Scientist: The target is a bacterial type II toxin-antitoxin system RelE/ParE family toxin.

Target sequence: MAIYKTRWFNRWAKDQKLNDSSLCNAVAEMAAGLYDADLGGGLFKKRIARSGKGKRAGFRTLVATNKGDSWFFVFGFPKNERSNIDQDEKEALKKLSSELLSLTAEALETAKLKDELIEVICNEEEKVSNS

Starting nanobody, numbered sequentially: QVQLQESGGGLVQAGGSLKLSCTASGLDFSDYSMGWFRQIARKKREFVASIGALPGVTNYLDSVKGRFIISRDDAKNTLYLQMNSLKPEDTAVYYCAANYYPLPLKREPDYDYWGQGTQVTVSS

Predicted complex (target, then binder):
């Protein structure tokens, strides 16, 4: 199972302090059938709660997935700043979902090397040392 | 200061081809979605094509689909429009546009930065 962020999502998530462990939990929930909407074409809406902020609405994310071995976080926004995506955005996200889910293994590796896709590592007890 | 500069316009016979370029400066090009619009005399600007910041996501005006190909080269900060099988009705001023947004959108107000335009004239 591989989980990715697009470059834009990675930058946005960093700015919002939305960490990779929250993304990992969201994927686990979605794999168990817990998502907010199926938009078609492998595109799903998934809410992610804000840590430490009580019962307030958190983030809404758009995730492209085959619900198996591929998971791509492609868009997101805080609920308190925006209520929904518009039809043109939905159309573009569905096209993006189709393109991402059709990537060959070689194209995926190329995208990772170019920092177009950033892998999410989902093992909070397994730490990677950075010196 | 963001600047977009179109080039590659000119006079071409019907059925011919042109390739437009748009060179961008003053922005982190790979973070921008890009678009091409055209303006036929005395009409509103019309959407032609757009491409997202992530390669492979594109939109086309129905009447150019299959004839025009939008592409980008992030290493050169350049957007392209390959225009094939040109028709007299494709005659217009073509504008490059940029938006700091991951998705390739279709409406003129979606784009914050614009070039000065390049004239394409297709003769019969």

Colleague: The structures here are computed, so every effect on binding is a prediction rather than a measurement.

Scientist: The first round makes Lys106→Arg and Arg107→Glu in the nanobody's CDR3. Lys106 sits near the target's like-charged Lys95, and Arg107 forms a salt bridge with its Asp88. What happens?

Colleague: The variant is predicted to bind worse, so the starting design remains our template, the best so far. No reliable pose emerges. Glutamate facing Asp88 could turn attraction into repulsion, though the mutations aren't separated.

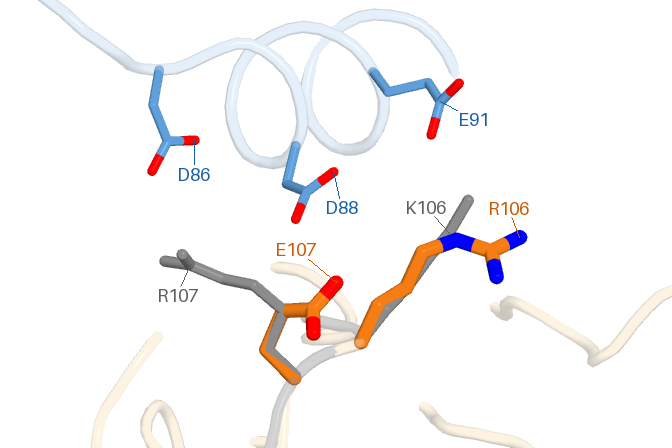
Lys106→Arg and Arg107→Glu, laid onto the earlier pose near target Asp86, Asp88 and Glu91, with old side chains gray, new ones orange and target residues blue. These views use one predicted model apiece and draw its polar contacts as dashes; some don't hold up in repeat predictions, and the text doesn't count them.

Scientist: Next come Ser30→Arg in CDR1 and Tyr100→Arg in CDR3. Ser30 hydrogen-bonds to target Arg7, while Tyr100 grazes target Arg11.

Colleague: This pair is predicted to bind better and becomes the template. Arg30 lies against Arg7 despite their shared charge, and Arg100 finds no lasting partner. The nanobody's Asp31 gains a salt bridge to Arg7, which may help, but neither mutation can take the credit alone.

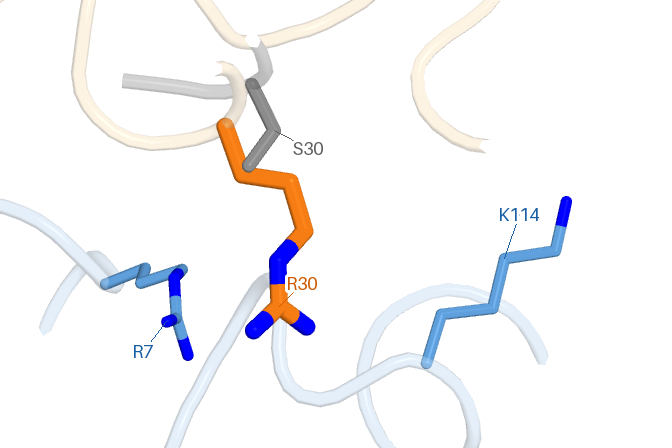
Ser30→Arg beside target Arg7 and Lys114.

Scientist: With Arg100 making no stable contact, what does Arg100→Asn do?

Colleague: Predicted binding is about the same, and we keep arginine. Asparagine doesn't engage the target either, so this position probably contributes little directly.

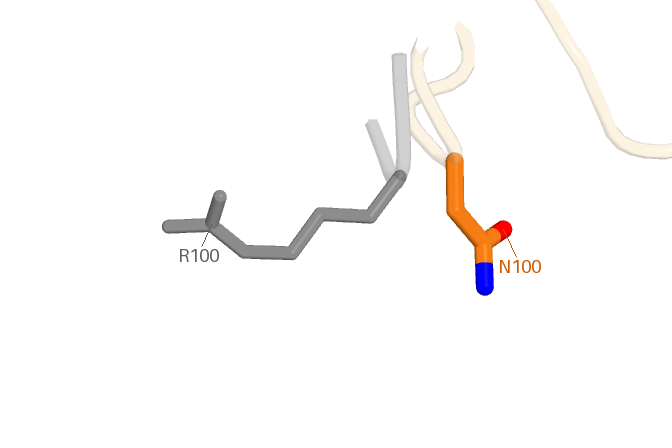
Arg100→Asn, with no target residue close enough to draw.

Scientist: What about Val57→Leu in CDR2 with Leu105→His in CDR3? Val57 rests on target Leu96, and Leu105 on target Asp88 and Glu89.

Colleague: That design is predicted to bind worse, so the template stands. Leu57 meets target Ala92 instead, His105 only brushes Glu89, and the nanobody's Asn59 loses its hydrogen bond to target Lys95. Either mutation might disturb the fit along these helices.

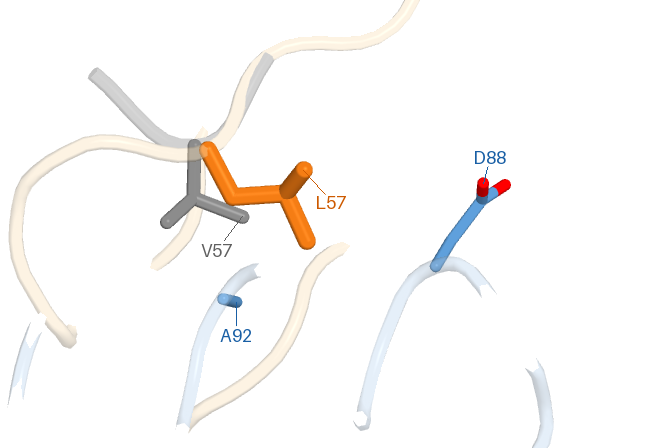
Val57→Leu near target Asp88 and Ala92, with the old binder laid onto the new pose.

Scientist: Now Leu54→Phe, in CDR2. The leucine touches target Leu96, Leu100 and Glu116.

Colleague: It is predicted to bind far better, giving us a new template. Phe54 lies against target Ala111, Glu116 and Leu117. The nanobody's Arg30 also gains a salt bridge to Glu116 and a hydrogen bond to target Lys114's backbone. The larger, flat ring likely fills this mostly hydrophobic patch more fully and helps seat neighboring CDR1.

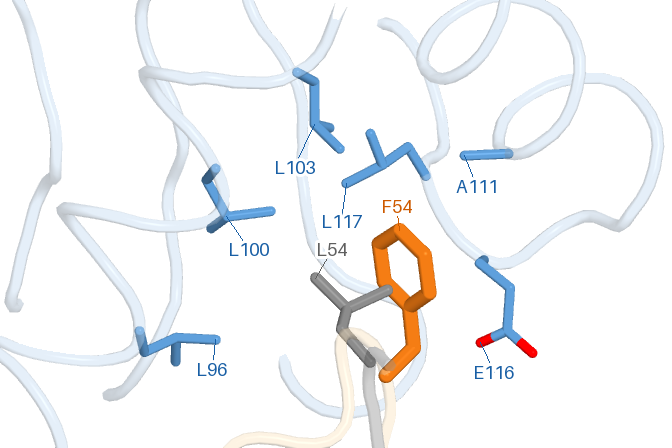
Leu54→Phe among target Leu96, Leu100, Ala111, Glu116 and Leu117.

Scientist: Val57 now contacts target Lys95, Leu96 and Glu99. How does Val57→Ile fare?

Colleague: There's no real change in predicted binding, and valine stays. Isoleucine holds those contacts and adds target Ala92. Both side chains branch next to the backbone, which may explain why they serve equally well.

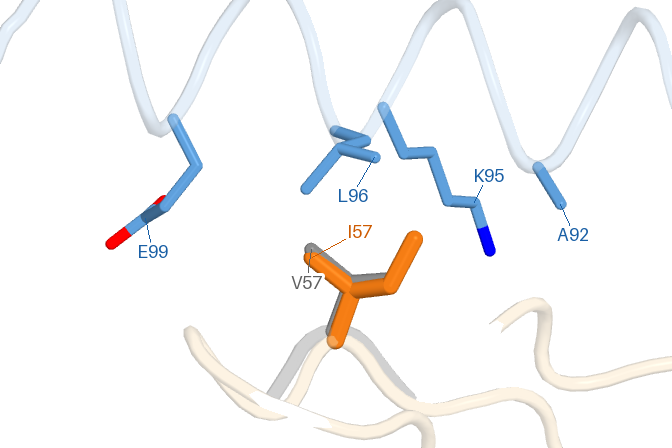
Val57→Ile against target Ala92, Lys95, Leu96 and Glu99.

Scientist: Then Asp31→Glu in CDR1 and Asn59→Glu in CDR2. Asp31 forms salt bridges with target Arg7 and Arg11, and Asn59 hydrogen-bonds to target Lys95.

Colleague: The variant is predicted to bind about as well, so neither carries forward. Glu59 forms a salt bridge with Lys95, but the nanobody's Thr58 loses its backbone hydrogen bond there, and Glu31 pairs only with Arg11. Gains and losses may cancel.

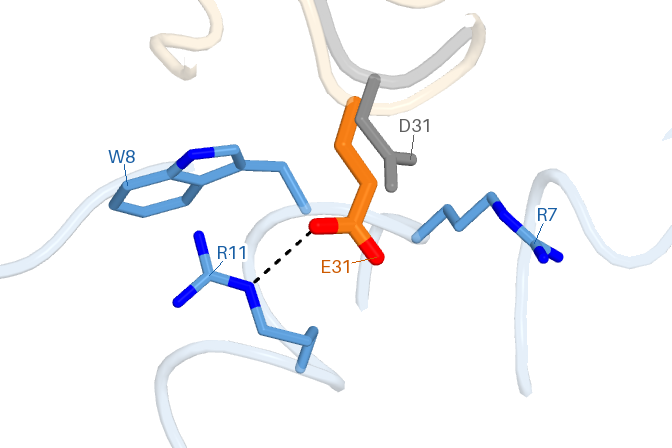
Asp31→Glu near target Arg7, Trp8 and Arg11.

Scientist: Arg30 touches target Arg7, the Lys114 backbone and Glu116. What follows from Arg30→Gly?

Colleague: Predicted binding holds about level, and the template is unchanged. Glycine scarcely reaches Arg7, while the nanobody's Asp31 picks up target Trp8. Perhaps relief from repulsion by Arg7 offsets the lost bonds. A salt bridge in a model isn't necessarily a net benefit.

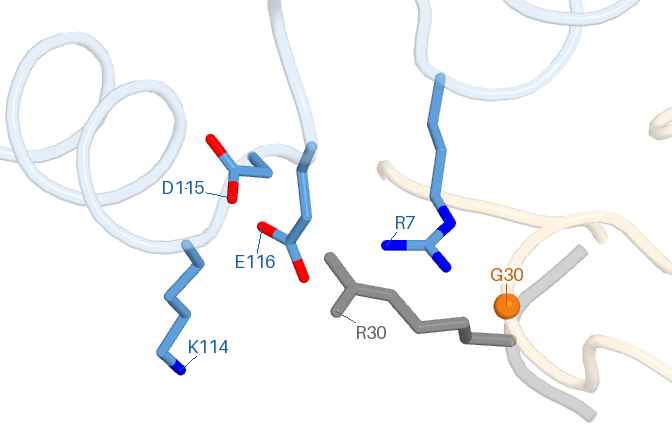
Arg30→Gly near target Arg7, Lys114 and Glu116.

Scientist: And Arg30→Ser with Phe54→Ile? Arg30 has those same partners, and Phe54 sits on target Ala111, Glu116 and Leu117.

Colleague: Together they are predicted to bind far worse, and both are dropped. Ser30 hardly meets Arg7, and Ile54 contacts target Thr6 and Leu96, away from the ring's patch. Since glycine is tolerated at position 30, losing the ring is the likelier cause.

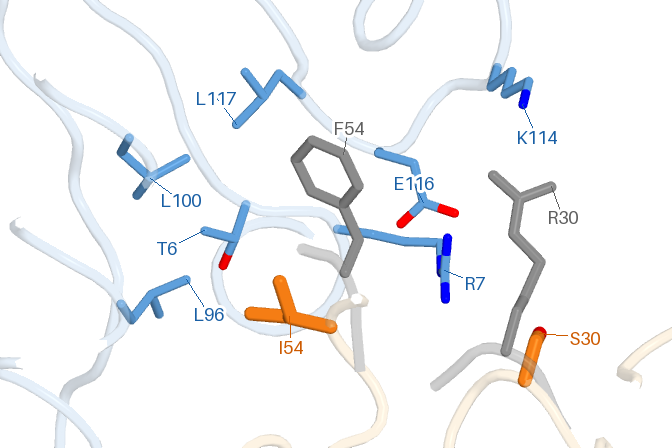
Phe54→Ile and Arg30→Ser near target Thr6, Arg7, Leu96, Glu116 and Leu117.

Scientist: Next are Asp28→Arg in CDR1 and Thr58→Ser in CDR2. Asp28 pairs with target Arg7 and Arg11, and Thr58's backbone hydrogen-bonds to target Lys95.

Colleague: We keep the template, as this variant is predicted to bind far worse. Ser58 preserves the backbone bond, whereas Arg28 gives up the salt bridges and puts positive charge beside Arg11. That reversal is the probable culprit, though it isn't isolated.

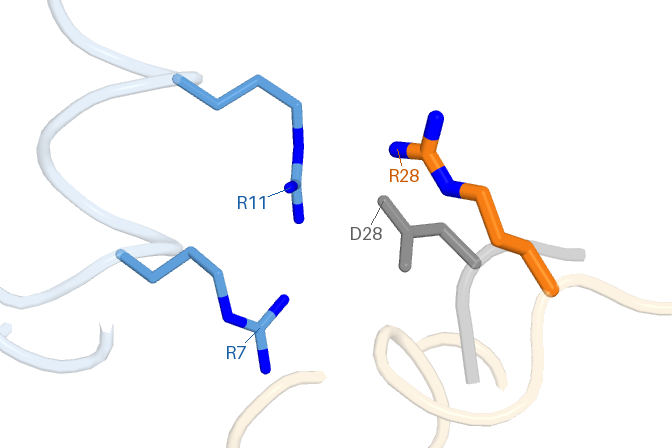
Asp28→Arg facing target Arg7 and Arg11.

Scientist: Consider Arg30→Leu with Pro55→Thr. Arg30 spans target Arg7, Lys114 and Glu116, while Pro55, in CDR2, rests on target Leu96, Glu99 and Leu100.

Colleague: Far worse binding is predicted, so neither stays. Leu30 retains only Arg7. Thr55 touches Leu96 and hydrogen-bonds to Glu99 but leaves Leu100, and the nanobody's Arg107 loses its bridge to target Asp88. Proline's rigidity may shape the loop carrying Phe54, although Leu30 could share the blame.

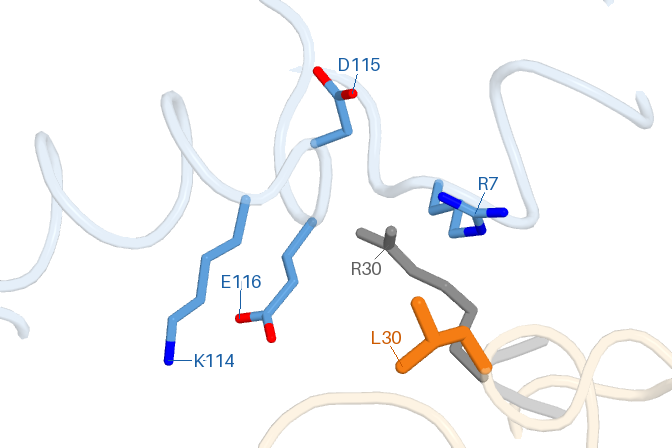
Arg30→Leu near target Arg7, Lys114 and Glu116.

Scientist: What of Leu105→Ser alone? The leucine lies against target Asp88 and Glu89.

Colleague: It is predicted to bind far worse, and leucine is retained. Serine makes no lasting contact, and over in CDR2, Phe54 loses target Glu116 and Leu117. Leucine's bulk probably steadies the whole pose. Even charged target residues offer carbon atoms for a hydrophobic side chain to lean on.

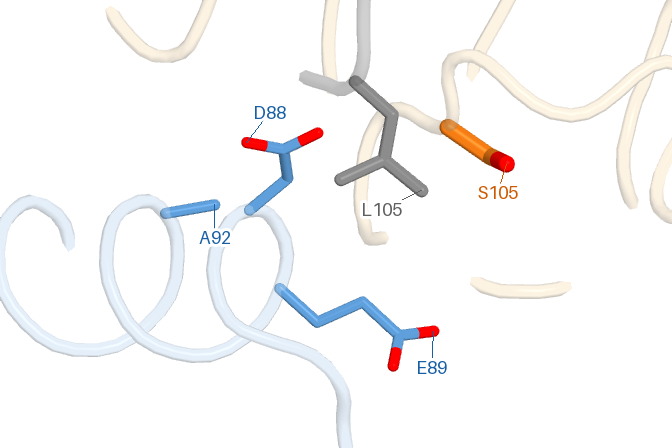
Leu105→Ser near target Asp88, Glu89 and Ala92.

Scientist: Also in CDR3, we have Tyr101→Thr and Arg107→Lys. Tyr101 contacts target Trp8 and Phe75, and Arg107 bridges to target Asp86 and Asp88.

Colleague: This combination is predicted to bind better and takes over as the template. Thr101 just skims the aromatic residues, and Lys107 keeps only the Asp88 bridge. These contacts don't explain the gain, and I can't assign it to either mutation.

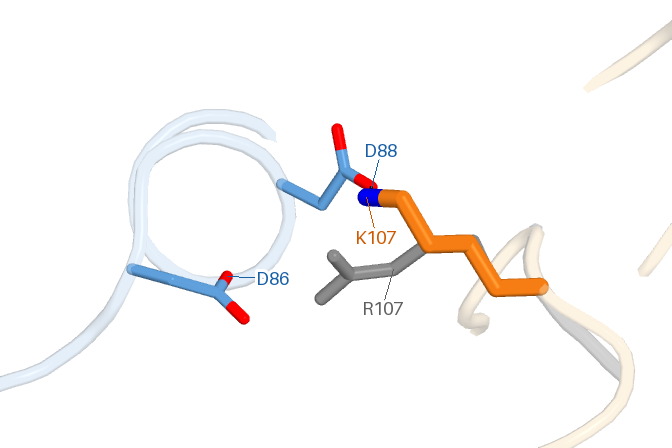
Arg107→Lys beside target Asp86 and Asp88.

Scientist: How about Arg30→Lys with Phe54→Leu? Arg30 still reaches target Arg7, Lys114 and Glu116, and Phe54 touches target Leu100, Ala111, Glu116 and Leu117.

Colleague: The pair is predicted to bind far worse, leaving the template in place. Lys30 touches only Arg7. Leu54 keeps Glu116 but shifts toward target Thr6 and Leu96, and the nanobody's Pro55 loses its helix contacts. That fits the earlier gain from phenylalanine alone, suggesting the ring positions this loop.

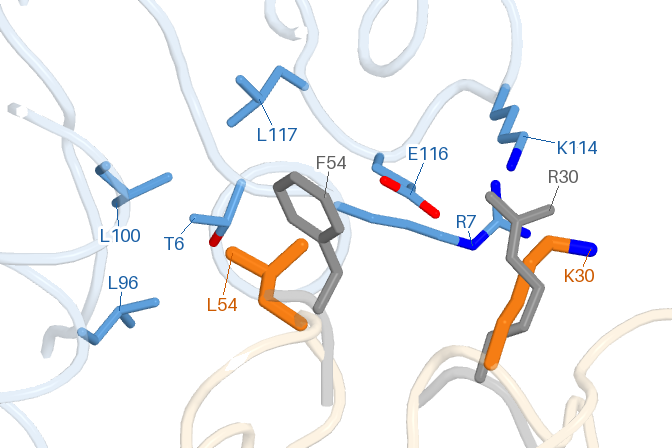
Phe54→Leu and Arg30→Lys near target Thr6, Arg7, Leu96, Glu116 and Leu117.

Scientist: Now Val57→Ile comes with Thr101→Leu. Val57 contacts target Lys95 and Leu96, while Thr101 lightly touches target Trp8 and Phe75.

Colleague: Predicted binding is essentially unchanged, so the template stays. Ile57 adds target Glu99 and Leu101 settles against Trp8 and Phe75, while Phe54 loses target Leu100. Extra packing at these positions seems to bring no net advantage.

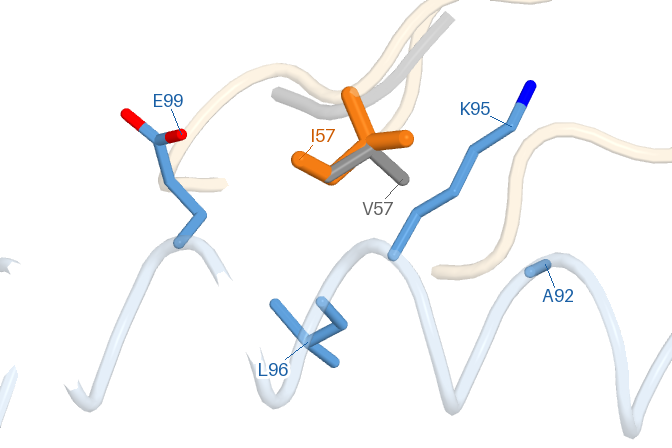
Val57→Ile beside target Ala92, Lys95, Leu96 and Glu99.

Scientist: And Phe54→Met with Pro55→Met? Phe54 covers target Leu100, Ala111, Glu116 and Leu117, and Pro55 covers target Leu96, Glu99 and Leu100.

Colleague: This one is predicted to bind far worse and is set aside. Met54 gains target Thr6 but loses Leu100 and Ala111. Met55 keeps proline's partners and adds the target's Leu103. Flexible chains replacing rigid rings may hold the loop less firmly, despite being hydrophobic.

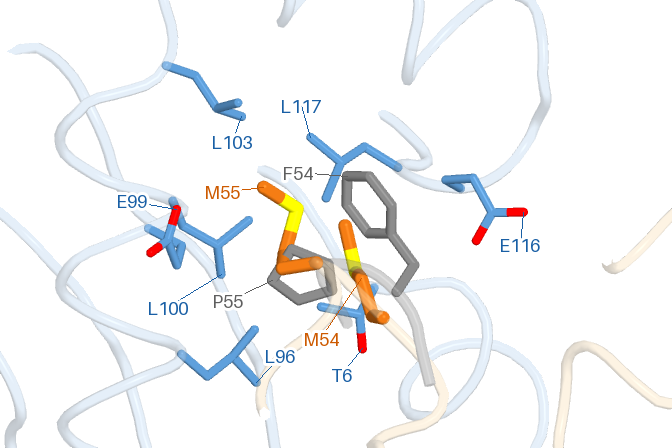
Phe54→Met and Pro55→Met near target Thr6, Leu96, Leu100, Leu103 and Leu117.

Scientist: Which design is best overall?

Colleague: The template carrying Ser30→Arg, Leu54→Phe, Tyr100→Arg, Tyr101→Thr and Arg107→Lys. It is predicted to bind far better than the start, with a confidently modeled interface.

Final sequence: QVQLQESGGGLVQAGGSLKLSCTASGLDFRDYSMGWFRQIARKKREFVASIGAFPGVTNYLDSVKGRFIISRDDAKNTLYLQMNSLKPEDTAVYYCAANRTPLPLKKEPDYDYWGQGTQVTVSS

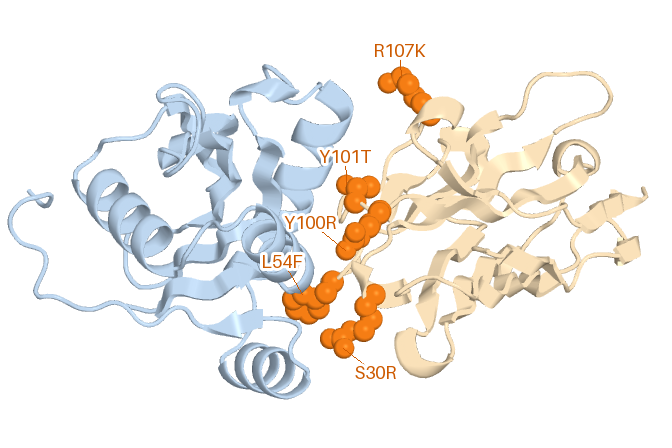
The final complex, with the target pale blue, the binder pale orange and side chains that differ from the start as orange spheres.

Scientist: So what does this target want from a binder?

Colleague: Most clearly, the predictions favor phenylalanine at nanobody position 54, against target Leu100, Ala111, Glu116 and Leu117, and leucine at 105, against target Glu89. They also lean toward proline at 55 and accept valine or isoleucine at 57, both along the target's Leu96 helix. The nanobody's Pro102 and Leu103, never varied, cover target Trp8, Phe75, Ala92 and Leu93.

Around that packing, the models favor acidic side chains at 28 and 31 facing target Arg7 and Arg11, a positive one at 107 facing target Asp88, and polar contacts from 58 and 59 to target Lys95. Positions 30, 100 and 101 tolerate some variation. The predictions argue against shrinking Leu105 to serine and, mostly from paired mutations, against replacing the rings at 54 and 55 or reversing the charges at 28 and 107.